The target was a probable nicotinate-nucleotide adenylyltransferase from Bacillales: MSFRNSRKKVGLYGGTFDPIHTIHLIVAEQARDALEIDEIWFLPARIPPHKQTKQITADIHRVEMIARAIAGHSDFRLDTIELEREPELPSYTYDTVHILKERHPDIDFYFIIGGDMAAYLPKWHRIDELILMVQFVALARPGYVMDNPYMRHVIETEMPQLDVSSSMIRKKIAQGRSIRYLVPEAVRMYIEEKRLYEA

The starting nanobody, numbered sequentially along its chain, was: QVQLVESGGGLVQAGGTLKLSCAASGSFIRFSDLAWYRQAPGKQRELVASITTDGSTDYADSVKGRFTISKDNAENTLYLRMNSLKPEDTAVYYCKADLEFFLEEFEYWGQGTQVTVSS

Modelled complex:
Amino acid sequence: MSFRNSRKKVGLYGGTFDPIHTIHLIVAEQARDALEIDEIWFLPARIPPHKQTKQITADIHRVEMIARAIAGHSDFRLDTIELEREPELPSYTYDTVHILKERHPDIDFYFIIGGDMAAYLPKWHRIDELILMVQFVALARPGYVMDNPYMRHVIETEMPQLDVSSSMIRKKIAQGRSIRYLVPEAVRMYIEEKRLYEA
Amino acid sequence: QVQLVESGGGLVQAGGTLKLSCAASGSFIRFSDLAWYRQAPGKQRELVASITTDGSTDYADSVKGRFTISKDNAENTLYLRMNSLKPEDTAVYYCKADLEFFLEEFEYWGQGTQVTVSS
């Protein structure tokens, strides 16, 4: 058996995805292309028990919407690792990355964050360990400067500047407004079928 | 570094109006659950009003109908408009932001602004 000289690259894209939308997909693909990453894994966050009264859509719907959104892209994956963990235990990014690296010792993991989130890296749980376990990728304009010591470990890459958020989409649905092209058509149809986010 | 700075406090007569502001030094107001708390001398800090990321609001019974919480995502600022002020509203008012990103949670507090309502 020949010796393997290169490692598979996987980008981790975590979020609530409530719902997943077109900008999420654009960001994932732009990061994949710019850094020559082999696959992007979408990681839906769990609803913690203490937050179930917040207007966060149930896991089953968020998972289905992600599945529908990525169905046409062979290099996008859905990974439900956070939804499979014990709901009563705290779960931090460090813990998830630790488990993924144990399961996939031959994968080089990248962790994709919005550029605004890079400012908060000093407060991330076990960041001094995490920053050495995974390659952080910040999706921001090249001229936007973050002033913290962890930025020397972060790859910055440009992304399209569109002001679309899950919150905006939820609000438009509650108001009876169109969300066409803000989400993939299959996701829009699922939202309508399940009557998600209605007033 | 992310900071919250309150302003708009002061001395006001009973029945008066004040508008408190909480300016954030980062673009995170749109991603945070936000609240105003207050602490009167010798009392525990208590929730006054809250607003979620999607705009849902809640109020303490003692201020309902008199106080209005609002935010401006573009200006990265949280507001509390206080009408019909009473001496019992006298307190230091604090803004609070709870930011979540994926599996990380962050809590931020301002330094507080004094509101004094004279009878």

Every structure and binding outcome here was computed, and none was measured.

The first mutant, F102→W + E105→P in CDR3, was predicted to be severely damaging. F102 had nestled among the target's G14, L43, A45 and F111, and E105 had formed a salt bridge with the target's K51. The mutant could not be placed reliably, perhaps because tryptophan overfilled the pocket or proline distorted the loop.

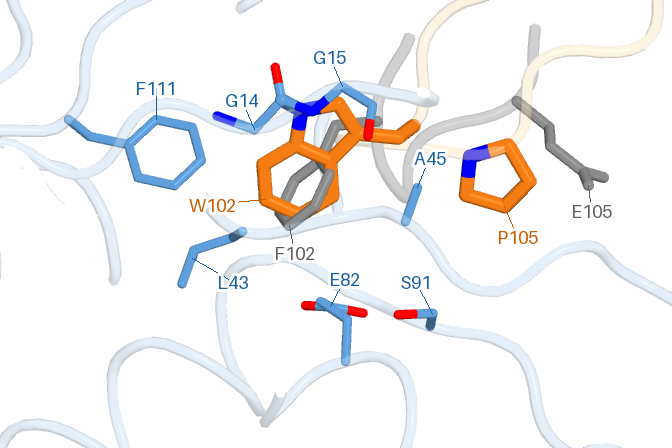
F102→W + E105→P, with old side chains gray, new ones orange and target residues, including G14, L43, A45 and F111, blue. These views use one predicted model apiece and draw its polar contacts as dashes; the text goes by what most predictions agree on, which may be fewer bonds.

R30→I in CDR1 + L103→P in CDR3 was predicted to impair binding greatly. R30 had paired with the target's D163, while L103 had rested against the target's A45, E82, S91, Y92 and T93. No dependable complex emerged. Proline, which restricts the backbone, seemed the likelier cause.

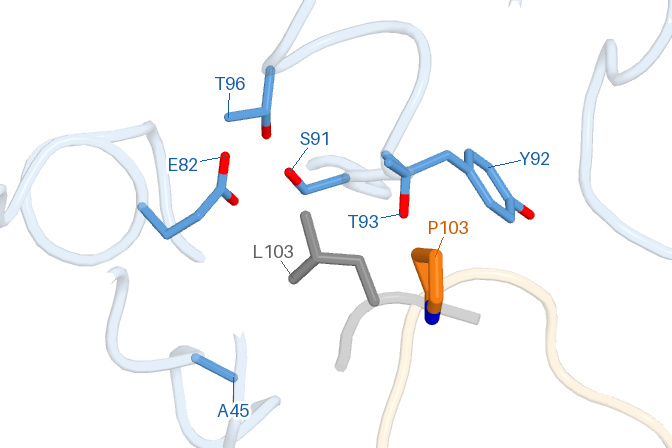
L103→P laid onto the earlier design's pose, near the target's A45, E82 and Y92.

L103→N + E105→K in CDR3 was predicted to be tolerated, ranking about level with the incumbent without replacing it. Asparagine stayed against the target's S91 and Y92 and hydrogen-bonded to its E82, S91 and T96, so this partly polar site could apparently take an amide. Lysine lost the salt bridge to the target's K51, but the binder's D33 picked it up, possibly compensating.

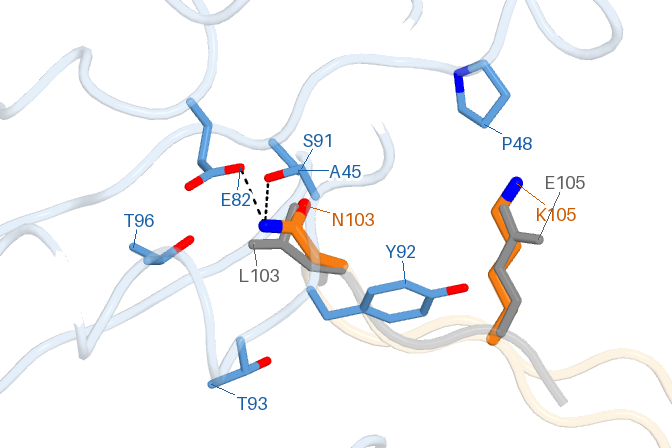
L103→N + E105→K with the target's E82, S91, Y92 and T96.

By the model, F101→Y + E104→Y in CDR3 was far less likely to bind. F101 had occupied a hydrophobic patch formed by the target's I113, M117 and W124. E104 had lain against the same tryptophan, hydrogen-bonding to the target's T93 side chain and T93 and H125 backbone. The binding mode became uncertain, plausibly through crowding or loss of those bonds.

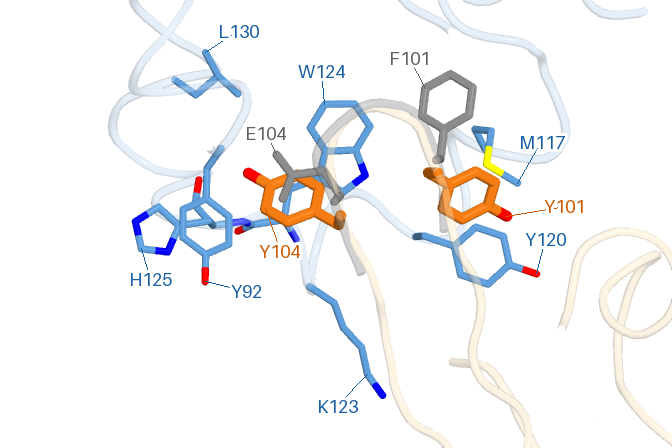
F101→Y + E104→Y laid onto the earlier design's pose, near the target's M117, W124 and H125.

F102→Y + Y108→N in CDR3 was predicted to weaken binding sharply. It added a hydroxyl to the pocket-filling ring and removed the aromatic side chain that had leaned on the target's Y120 and K123. With no trustworthy complex to inspect, the effects could not be separated.

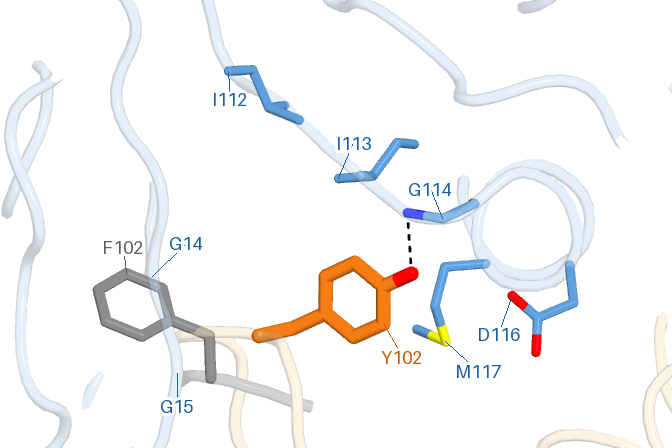
F102→Y beside the target's G14, G15, I113 and M117.

F28→L + R30→S in CDR1 was predicted to be advantageous and became the incumbent. Leucine kept the contact with the target's Y120, while serine gave up the salt bridge to the target's D163 and found no stable partner. The binder's E107 gained a backbone hydrogen bond to the target's K123. Smaller CDR1 side chains may have let CDR3 settle better, though neither mutation could be credited alone.

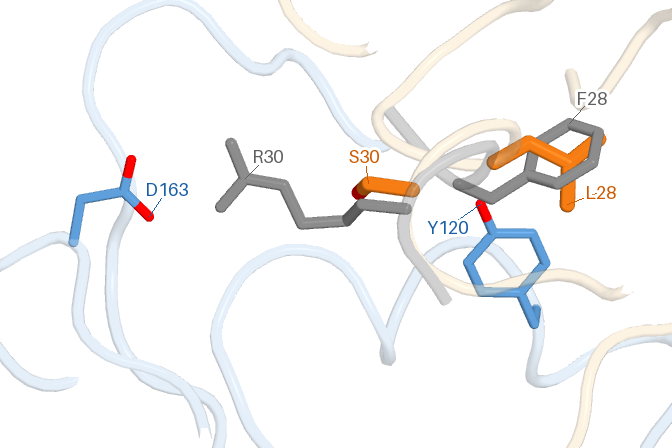
F28→L + R30→S with the target's Y120 and D163.

F31→I in CDR1 + F106→E in CDR3 was predicted to be highly damaging. F31 had covered the target's D116 and M117, and F106 its Y120, K123 and W124. The model found no convincing arrangement, perhaps because a carboxylate suited that largely aromatic surface poorly.

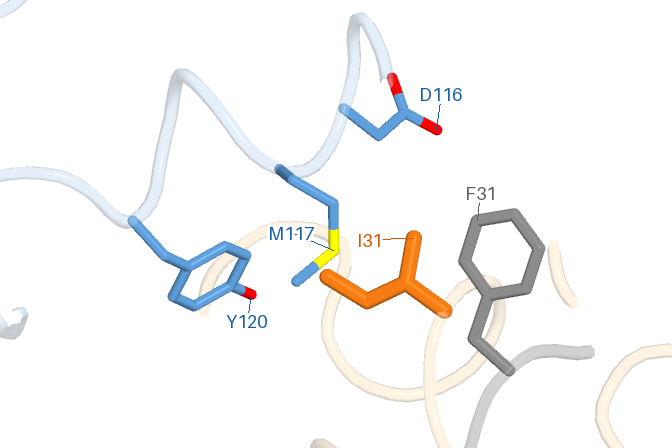
F31→I near the target's D116, M117 and Y120.

L99→H + E100→I in CDR3 was predicted to weaken binding. Histidine retained leucine's contact with the target's Y120 and also reached its M117. Isoleucine still touched the target's K51 but could not form glutamate's salt bridge, a plausible source of the loss.

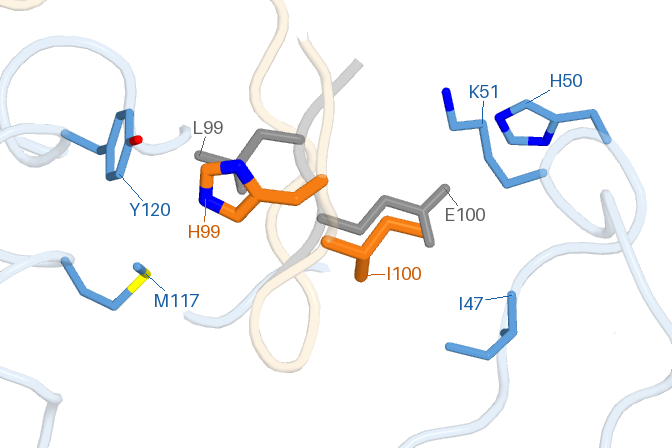
L99→H + E100→I with the target's K51, M117 and Y120.

The model made F31→P in CDR1 + E104→M in CDR3 much less likely to bind. Proline removed the ring lying over the target's D116 and M117, and methionine lacked the oxygens that had engaged the target's T93 and H125. Either could have explained the failure to find a reliable complex.

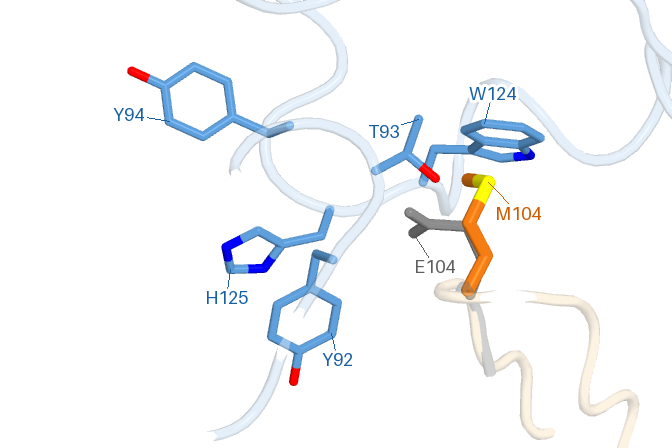
E104→M laid onto the earlier design's pose, near the target's T93, W124 and H125.

T53→N in CDR2 + F101→Q in CDR3 was predicted to impair binding. T53 had only grazed the target's S167, and asparagine made no lasting contact. Glutamine hydrogen-bonded to the target's W124 and M117 backbone but no longer touched its I113. The binder's F106 also lost the target's Y120, and the bond from E107 to the target's K123 disappeared. Polar bonds apparently made a poor substitute for a buried ring.

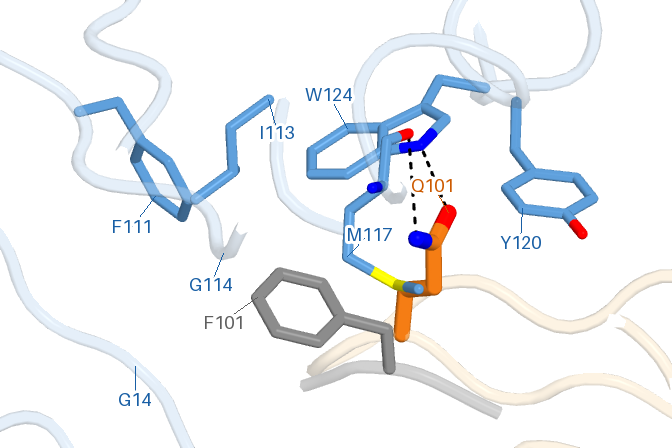
F101→Q among the target's I113, M117, Y120 and W124.

S56→D in CDR2 + F106→L in CDR3 was predicted to improve binding, and this mutant took over as the incumbent. Position 56 had no persistent target contact before or after, although the binder's nearby D54 gained a hydrogen bond to the target's S167. Leucine kept a hydrophobic surface against the target's K123 and W124 while letting go of Y120. The contacts did not settle which mutation helped.

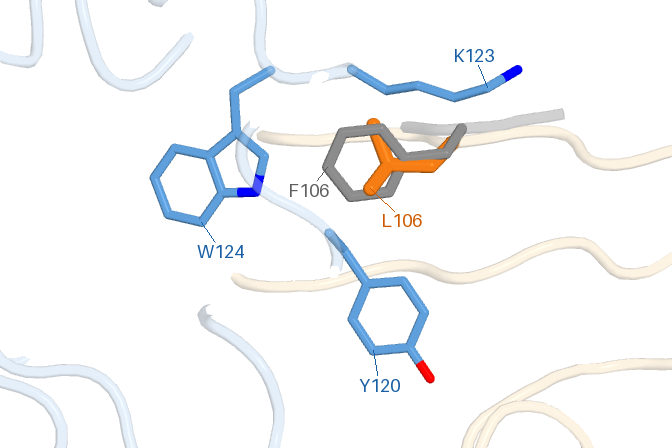
F106→L with the target's Y120, K123 and W124.

F31→M in CDR1 + D54→E in CDR2 was predicted to be neutral and was not carried forward. Methionine stayed on the target's D116 and exchanged its M117 for Y120, while the binder's L99 picked up M117. Glutamate traded the hydrogen bond to the target's S167 for simple contact, added a backbone hydrogen bond with its K171 and kept the salt bridge to its R170. Preserving hydrophobicity at one position and charge at the other seemed sufficient.

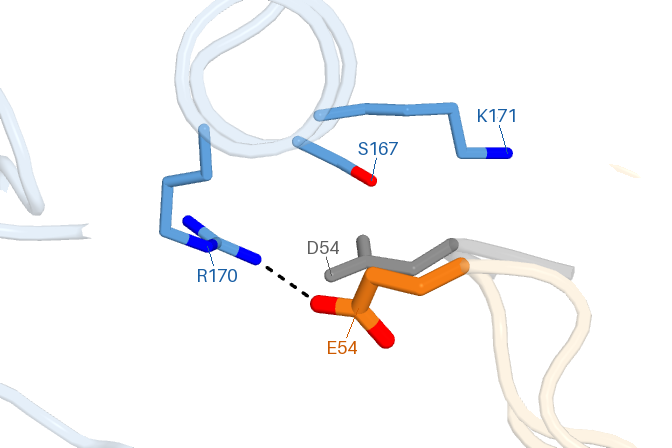
D54→E with the target's S167, R170 and K171.

For L103→S + E104→V in CDR3, the prediction was a large loss of binding, with no well-defined complex. Serine offered less surface to the target's S91 and Y92, and valine could not hydrogen-bond to its T93 and H125 as glutamate had. Since position 103 had already accepted a polar residue, the lost glutamate was the stronger suspect.

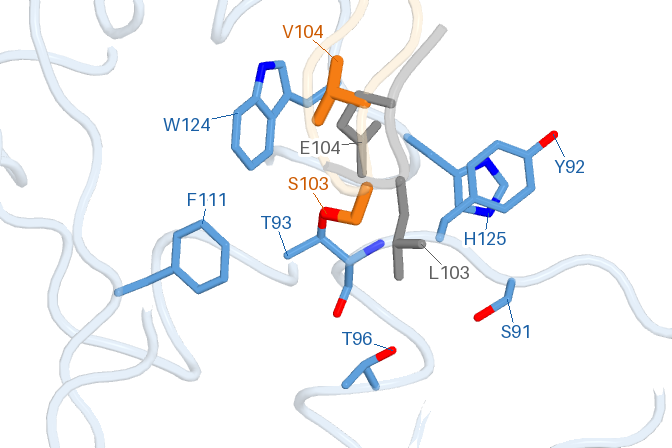
L103→S + E104→V laid onto the earlier design's pose, near the target's Y92, T93 and H125.

D54→Q in CDR2 + L99→Y in CDR3 was predicted to be very damaging. Glutamine merely brushed the target's S167, R170 and K171, losing aspartate's hydrogen bond and salt bridge. Tyrosine kept the target's Y120 and reached its M117, which the binder's F31 lost. A new backbone hydrogen bond between the binder's S27 and the target's D116 did not compensate. Given the tolerance of glutamate at 54, the missing charge probably mattered, though tyrosine may also have crowded F31.

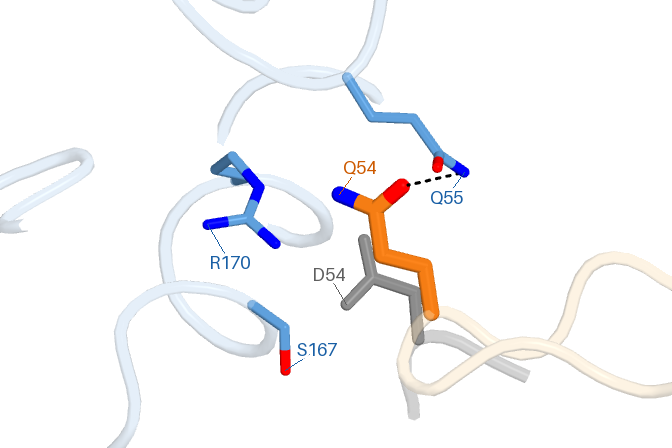
D54→Q with the target's Q55, S167 and R170.

S30→R in CDR1 + F102→Y in CDR3 was predicted to be tolerated, with no real gain, so the incumbent stayed. Arginine restored the salt bridge to the target's D163. Tyrosine held the pocket lined by the target's G14, L43, A45, T93 and F111, losing only E82. This suggested that the earlier F102→Y mutant had suffered mainly from Y108→N, although the background now differed.

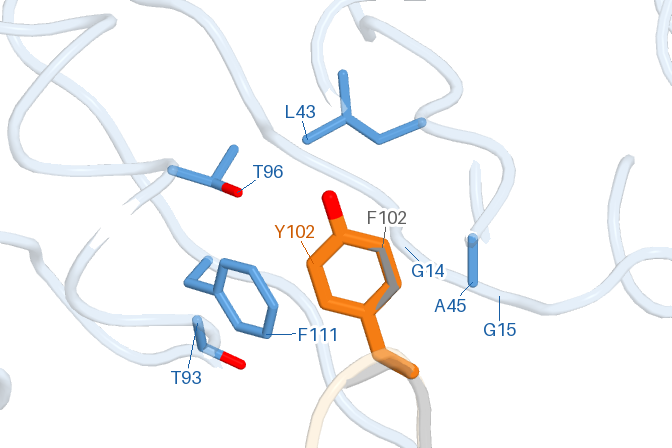
F102→Y among the target's G14, L43, A45, T93 and F111.

F102→L + E104→D in CDR3 was predicted to weaken binding drastically, and the placement became unreliable. Leucine may have underfilled the pocket beside the target's F111. Aspartate kept the charge but may have been too short to reach the target's T93 and H125.

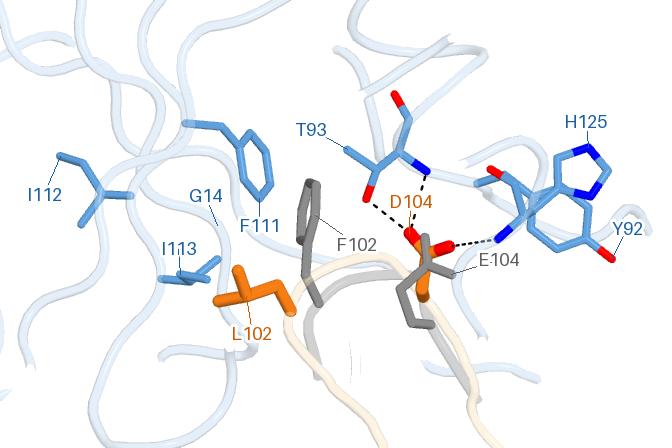
F102→L + E104→D near the target's T93, F111 and H125.

G26→I in CDR1 + F102→I in CDR3 was also far less likely to bind, by the model, and gave no credible complex. G26 had only skimmed the target's Y120, but a branched residue there could have strained the loop. At 102, isoleucine lacked the flat ring that had fitted by the target's G14 and F111.

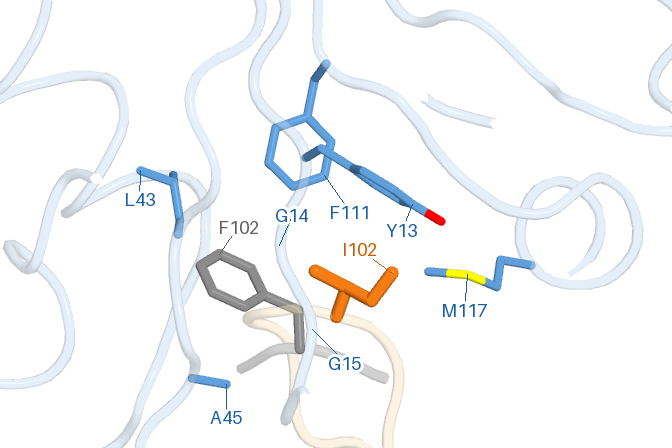
F102→I near the target's G14, L43, A45 and F111.

L106→D + Y108→S in CDR3 was predicted to impair binding severely. Both side chains had covered the target's surface around Y120, K123 and W124. Small polar replacements presumably stripped away that cover, and the model could not settle on a complex.

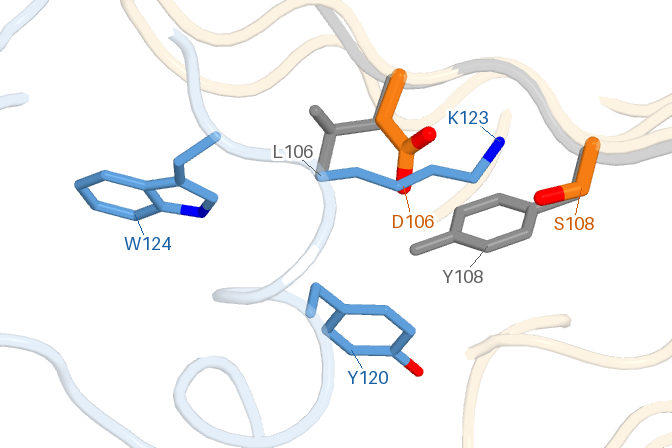
L106→D + Y108→S laid onto the earlier design's pose, near the target's Y120, K123 and W124.

The best design carried F28→L + R30→S + S56→D + F106→L. It was predicted to be far more likely to bind than the start, with moderate confidence in its interface.

Its sequence was: QVQLVESGGGLVQAGGTLKLSCAASGSLISFSDLAWYRQAPGKQRELVASITTDGDTDYADSVKGRFTISKDNAENTLYLRMNSLKPEDTAVYYCKADLEFFLEELEYWGQGTQVTVSS

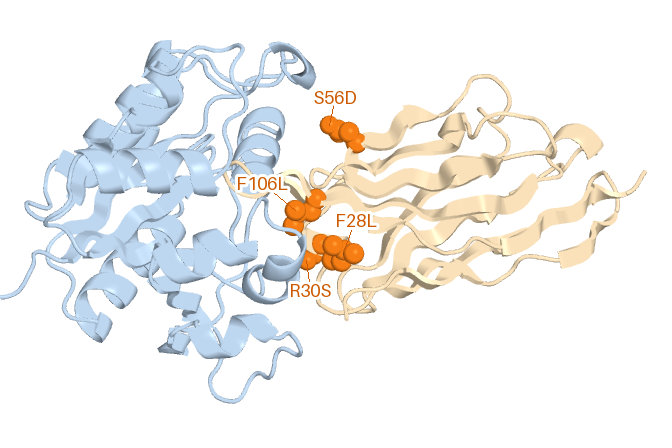
The final complex, with the target pale blue, the binder pale orange and side chains that differ from the start as orange spheres.

All mutations came in pairs, so single-position preferences remained inferences. The predictions favored an interface carried by CDR3: phenylalanine at 101 against the target's I113, M117 and W124, phenylalanine or tyrosine at 102 in the pocket by its G14 and F111, and glutamate at 104 reaching its T93 and H125. Over the target's Y120, K123 and W124, they favored leucine at 28, 99 and 106 and tyrosine at 108. They also favored phenylalanine or methionine at 31, and acids at 54 and 100 facing the target's R170 and K51, respectively. Position 103 accepted leucine or asparagine, and the salt bridges from 30 and 105 appeared dispensable. The predictions argued against prolines in the contacting loops, tryptophan or aliphatic residues at 102, acids at 106, small polar residues at 108, and every tested replacement of F101 or E104.